# Designing a minibinder against ribosomal protein uL23

A phenylalanine, with an aspartate beside it, marks one edge of this site on large ribosomal subunit protein uL23 from Candidatus Amesbacteria. The binder is a helical protein of 64 residues. All structures and binding changes here come from computational prediction, not observation.

Target sequence: MILIRPIISEKSVSEAGKKKYTFQVEVSANKTQVKKAVEKAFDVKVVSVQTIVVPGKTYRTGKKWLISQKSDWKKAIVTVAGDKTIDLFEVGKSEK

Starting binder: SEEEELEILVEIYYWALQQIRRKYPKSRYRRYARYLRRRAKRNPKQARAVEIAIRIIEEEEREQ

Here is the predicted structure of the unmutated complex.
């Protein structure tokens, strides 16, 4: 499974207005795999994919053995052509 | 396969709805869910995925 989840934030919602949609994807996924997965899932035409590997964080609190280890993860920003949209990013908006 | 495509869409809609549910008041979540239902109606696979995802979240709320 290439697509893991949409990343919904103030920035990603703003980018959605420019037809740029942000997803968490498998860290091993390449741009072609992401493009095909998005096109298949949403019936859209993807014209570009940008990927960014985000370093995972490791936390150690003052308490012994409380370690939060997070793997690196990959963010993909997908640009869609044409008049079709991915509607996941229309937060707080009504189509009426 | 069609079943795999449906599962992918359900997962994506679930996590979208969950992010809104955790971050915003229930009124915003309800508006967002209603919006997704409306937009998905044009694509039967998307419409089914949205309904399944909403049902899962609402069942989780009853268990909590």
């Amino acid at each position: 499974m290439i697509l893991i989840r949409p990343i919904i934030s103030e920035k990603s919602v703003s980018e959605a207005g420019k037809k740029k949609y942000t997803f968490q994807v498998e860290v091993s996924a390449n741009k072609t795999q992401v493009k095909k997965a998005v096109e298949k899932a949403f019936d859209v035409k993807v014209v570009s994919v940008q990927t960014i590997v985000v370093p995972g964080k490791t936390y150690r609190t003052g308490k012994k053995w409380l370690i939060s280890q997070k793997s690196d993860w990959k963010k993909a920003i997908v640009t869609v052509a044409g008049d079709k949209t991915i509607d996941l990013f229309e937060v707080g908006k009504s189509e009426k | 396969s069609e079943e795999e495509e449906l599962e992918i869409l359900v997962e994506i809609y679930y996590w979208a709805l969950q992010q809104i549910r955790r971050k915003y008041p229930k009124s915003r979540y309800r508006r967002y869910a209603r919006y997704l239902r409306r937009r998905a109606k044009r694509n039967p696979k998307q419409a089914r995925a949205v309904e399944i995802a909403i049902r899962i979240i609402e069942e989780e709320e009853r268990e909590q």

Each design is compared with the parent sequence, the best so far, which stays in place unless a replacement is stated. Residues belong to the binder unless marked as the target's.

## I8M

I8, in helix 1, rests against target M1. What does methionine do there?

Prediction: Affinity rises, and this becomes the parent sequence. M8 reaches target L3 as well as M1, so its longer, flexible chain probably covers this hydrophobic patch better. R38 also gains a salt bridge to target E95.

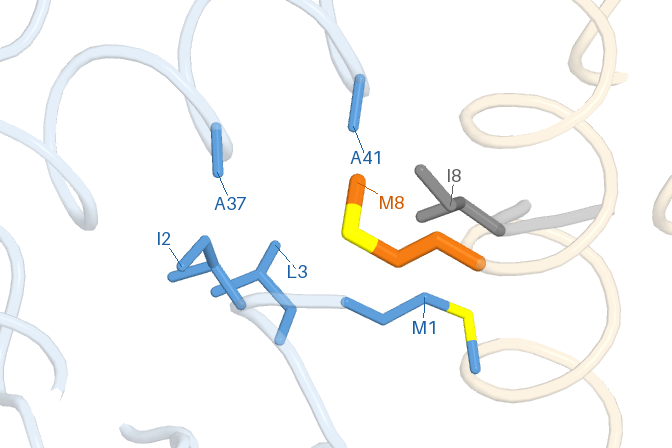
I8M near target M1 and L3, with the old side chain gray, the new orange and target residues blue. Throughout, dashed lines are the polar contacts of just the one model drawn; a bond that most other predictions lack is treated as absent in the text.

## E11Q, A16V, R31E, Y35F

E11 grazes target M1, A16 target P6 and R31 target S94, while Y35 lies against target D87 and E90. How do these substitutions fare together?

Prediction: The design ranks lower. F35 keeps both neighbors and Q11 settles against target M1, but E5 loses its salt bridge to target K40 and Q19 its backbone hydrogen bonds. Those indirect losses may explain the drop.

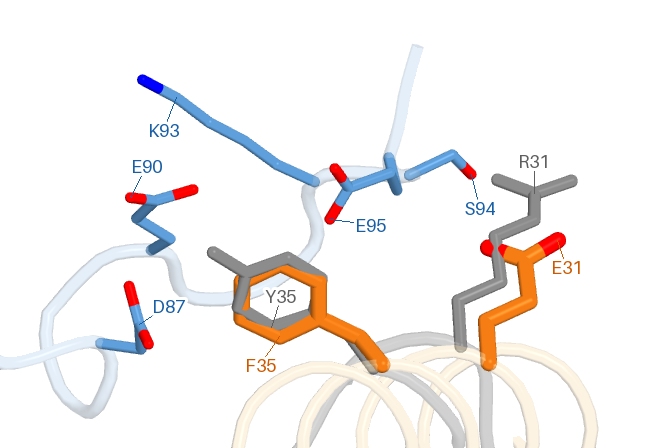
Y35F and R31E near target D87, E90 and S94.

## E5K, I12L, R31H, R39K

E5 and R39 form salt bridges with target K40 and D87. I12 nestles among target L3, R5, P6, F23 and L88, and R31 is peripheral. What follows when all four change?

Prediction: This is a poorer predicted binder. K5 pairs with target D43, but K39 forms no salt bridge and L12 trades target L88 for F42. Y24 and L36 also lose contacts, so the cost may be shared.

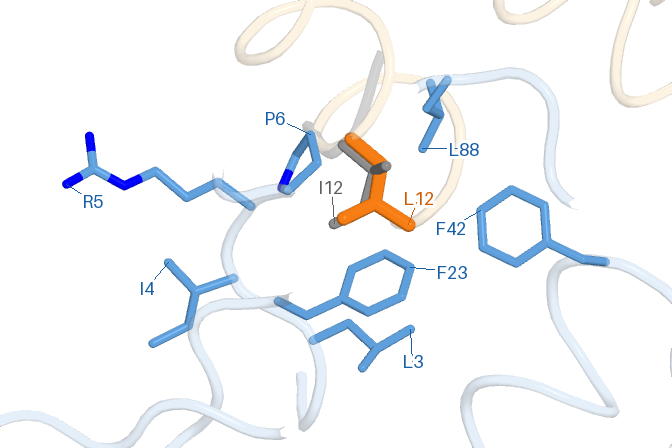
I12L among target L3, P6, F42 and L88.

## E5R, R39W

What happens when the residues paired with target K40 and D87 become arginine and tryptophan?

Prediction: Affinity falls sharply. R5 bridges to target D43 and W39 hydrogen-bonds to target D87, yet both original ion pairs vanish and I12 leaves target L88. The new bonds apparently fail to compensate.

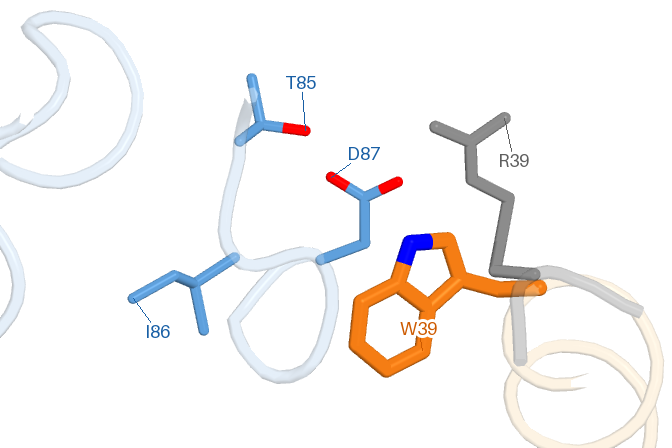
R39W beside target I86 and D87.

## E5L, W15E

In helix 1, E5 pairs with target K40 and W15 leans on target R5. What do leucine and glutamate bring?

Prediction: The design is far superior by the score and becomes the parent sequence. L5 packs against target K40 and A41. E15 stays against target R5, where a negative charge plausibly suits the arginine, although no salt bridge appears. Neither substitution is tested alone.

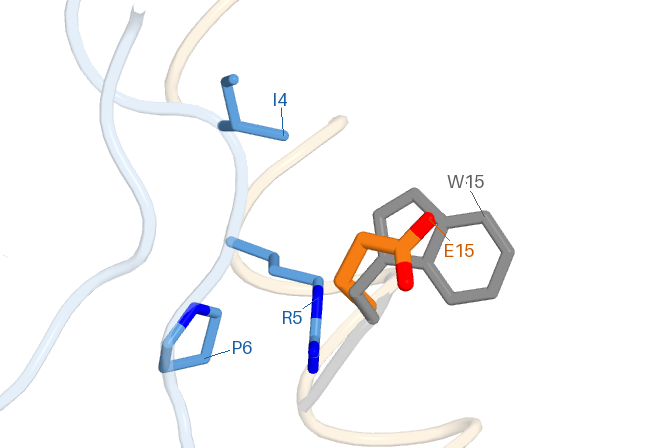
W15E beside target R5.

## I20V

I20 touches target I8 and V91. Does one carbon fewer matter?

Prediction: The substitution is harmless but brings no gain. Valine keeps both contacts, suggesting that either branched side chain is enough.

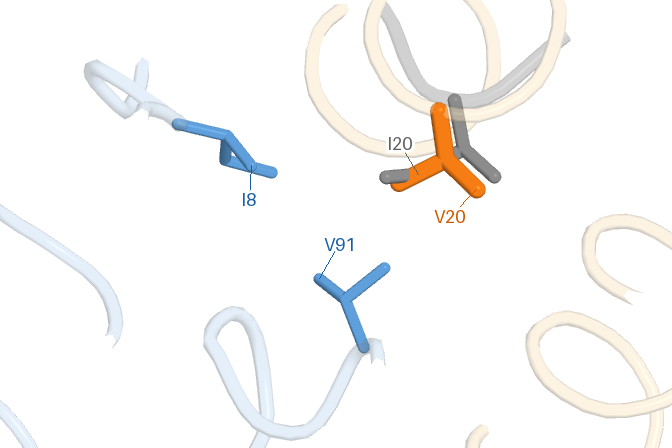
I20V beside target I8 and V91.

## Y35M

Y35, in helix 2, hydrogen-bonds to target D87 and also touches target E90. How does methionine compare?

Prediction: The rank hardly moves. M35 keeps only target E90, with which R39 gains a salt bridge. The tyrosine's hydrogen bond seems dispensable.

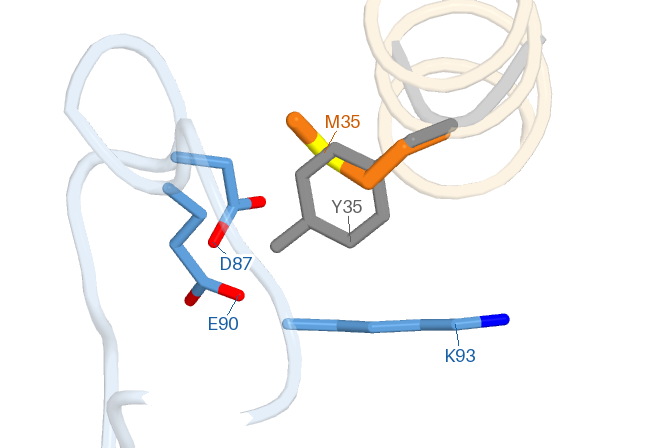
Y35M near target D87 and E90.

## Y32L, R39S

Y32 hydrogen-bonds to the backbone of target L88 and packs against target L88, E90 and V91. R39 pairs with target D87. What do smaller residues do here?

Prediction: The pair is very harmful. L32 merely brushes the target loop, while S39 offers target D87 a hydrogen bond in place of a salt bridge. Losing the tyrosine's ring and hydroxyl is a likely cause, though serine may contribute.

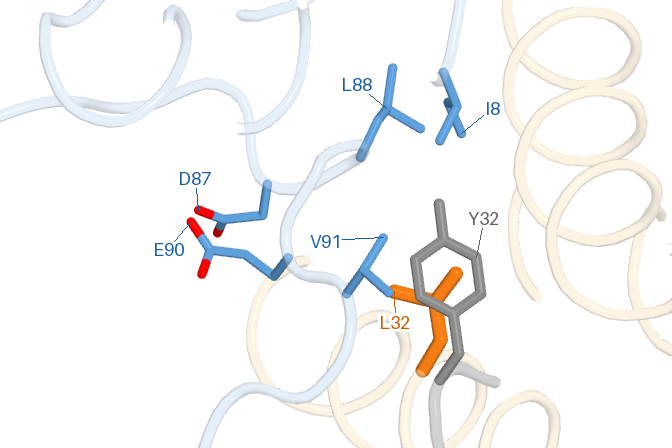
Y32L facing target L88, E90 and V91.

## E11N, Y35M, R39K, Q46R

E11 lies on target M1, Y35 and R39 both engage target D87, and Q46, in helix 3, hydrogen-bonds to the backbone of target A41. What is the combined effect?

Prediction: Affinity rises, making this the parent sequence. N11 adds a hydrogen bond to the backbone of target I4, and R46 lies against target F42 while pairing with target D43. These gains may outweigh the bonds to target D87 that M35 and K39 give up.

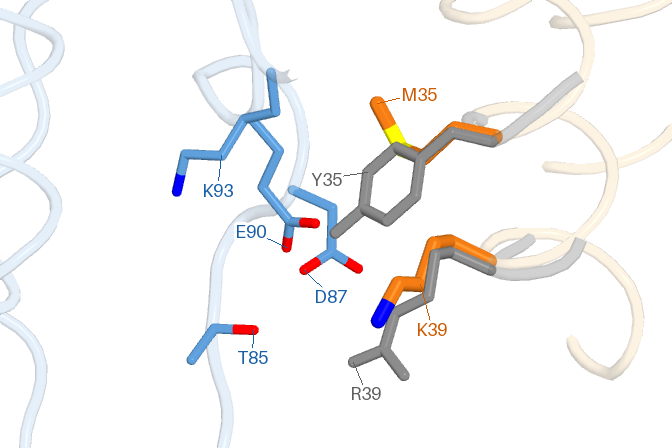
Y35M and R39K near target D87 and E90.

## E7F, Y24W, K39V, R46E

E7 and Y24 only skim target M1 and V91. K39 touches target D87, and R46 pairs with target D43. Where does this combination land?

Prediction: It is inferior by the score. F7 gains packing on target M1 and V39 stays against target D87, but W24 has no lasting contact. E46 loses the salt bridge and puts a like charge near target D43, a plausible penalty.

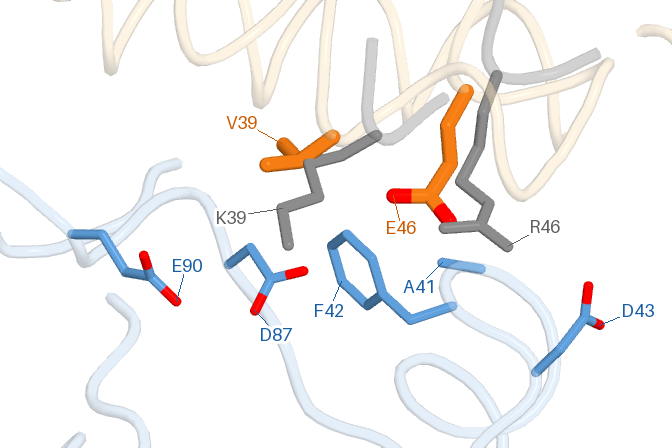
R46E and K39V near target F42, D43 and D87.

## E3R, N11R

E3 has no lasting target contact, while N11 bonds to the backbone of target I4. What do two arginines change?

Prediction: Affinity is essentially unchanged. R3 remains unengaged, and R11 packs against target M1 and I4, perhaps offsetting the lost hydrogen bond.

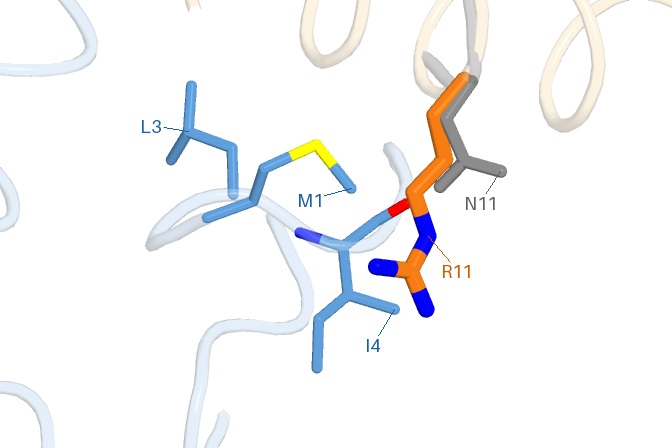
N11R near target M1 and I4.

## E7I, E15G, Q19Y, Y24M

E15 rests on target R5, and Q19 hydrogen-bonds to the backbone of target P6 and I8. E7 and Y24 are marginal. How does the interface respond?

Prediction: The design ranks much lower. I7 gains packing on target M1, but G15 loses contact and Y19 makes neither hydrogen bond. N11 loses its backbone bond too. These losses probably matter, and glycine may also destabilize the helix.

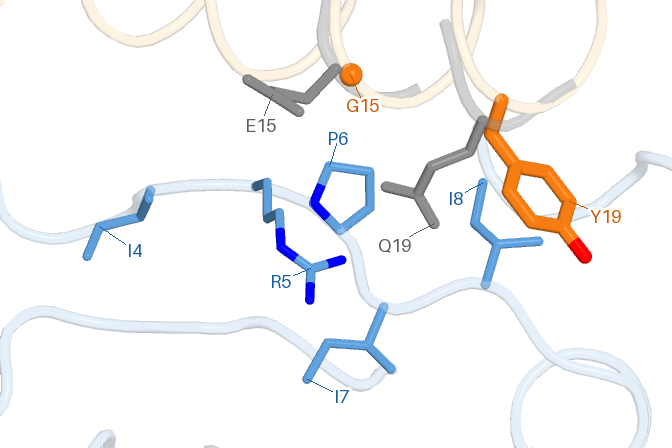
Q19Y and E15G near target R5, P6 and I8.

## L5E, I12L

L5 covers target K40 and A41, and I12 touches target L3, R5, P6 and L88. What comes of restoring glutamate and adding leucine?

Prediction: The two designs rank about equally. E5 regains its salt bridge to target K40, and L12 exchanges target P6 and L88 for F42. This hints that W15E supplied much of the earlier gain, though I12L clouds the comparison.

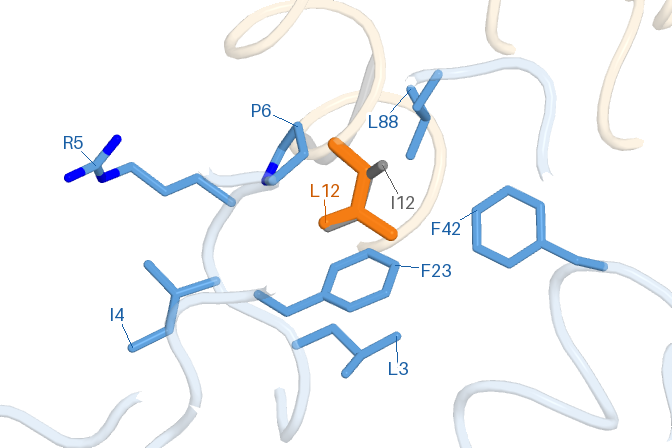
I12L among target L3, R5, F42 and L88.

## I20V, R28K

I20 meets target I8 and V91, and R28 touches target G92. Do these conservative substitutions register?

Prediction: They are neutral together. K28 keeps target G92, while V20 holds only target V91, suggesting some slack at this edge.

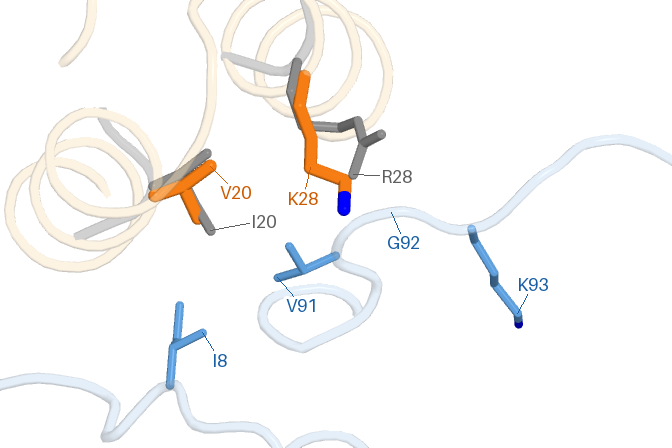
I20V and R28K near target I8, V91 and G92.

## R28V, E58D

R28 lies against target G92, whereas E58, in helix 3, has no lasting target contact. What does shortening both do?

Prediction: The change is harmless, with no benefit. Neither new residue holds onto the target, so the contact with G92 seems to add little.

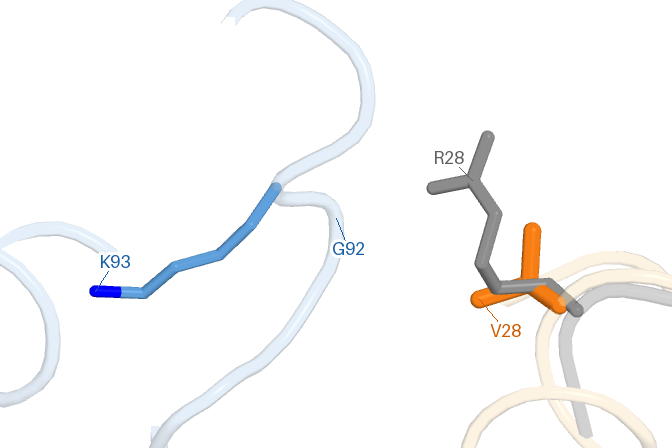
R28V near target G92 and K93.

## S1N, R46A

S1 is unengaged, and R46 contacts target F42 and D43. What is the effect of asparagine and alanine?

Prediction: Affinity falls. N1 only grazes target K40, A46 loses both partners, and L9 slips off target F42. Together with the R46E design, this suggests that the long, positive side chain is useful.

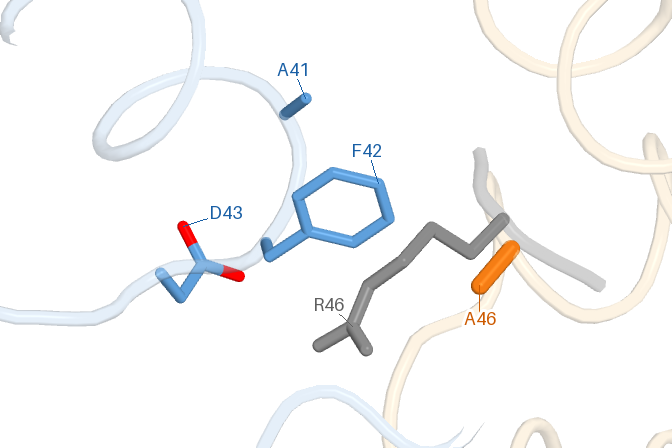
R46A near target F42 and D43.

## I12Y

I12 sits among target L3, R5, P6 and L88. How does tyrosine fare in this spot?

Prediction: It makes a much poorer predicted binder. Y12 hydrogen-bonds to the backbone of target L3 and reaches target F42, but leaves target R5 and L88. M8 also loses target M1 and L3, so the bulky ring probably displaces helix 1.

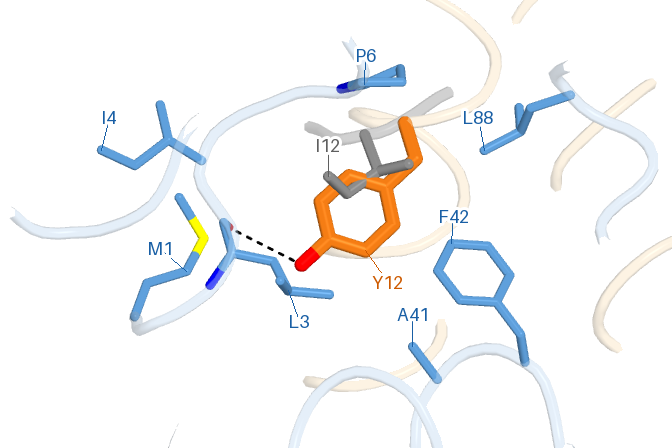
I12Y among target L3, P6, F42 and L88.

## What the target wants

The best design carries E5L, I8M, E11N, W15E, Y35M, R39K and Q46R. It ranks far above the start, with a confidently predicted interface.

Final binder: SEEELLEMLVNIYYEALQQIRRKYPKSRYRRYARMLRRKAKRNPKRARAVEIAIRIIEEEEREQ

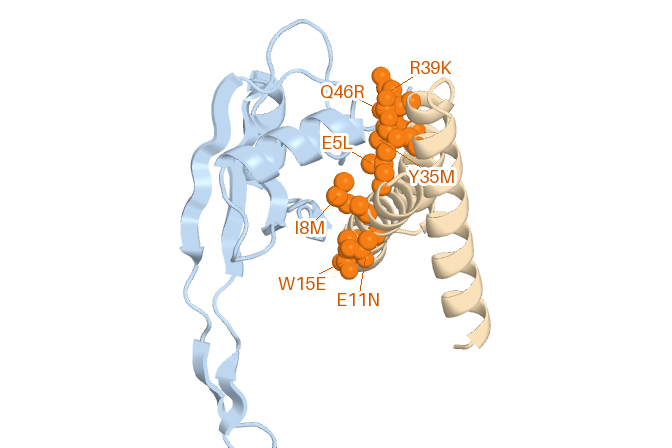
The final complex, with the target pale blue, the binder pale orange and substituted side chains as orange spheres.

The predictions favor a hydrophobic face on helix 1: methionine at position 8 for target M1 and L3, L9 against target A41 and F42, and a compact aliphatic residue at 12 by target L3 and P6. Around that face they favor glutamate at 15 beside target R5, glutamine at 19 for the backbone of target P6 and I8, tyrosine at 32 for target L88, and arginine at 46 for target F42 and D43. Support for these four comes from combined substitutions, so it is less certain.

Positions 11, 20, 28 and 35 appear tolerant. Position 5 accepts leucine or glutamate, and 39 arginine or lysine. The clearest thing to avoid is tyrosine at 12. The predictions also disfavor designs that put a positive charge at 5, remove the positive charge at 39 or 46, or give up the backbone hydrogen bonds made by Q19 and Y32.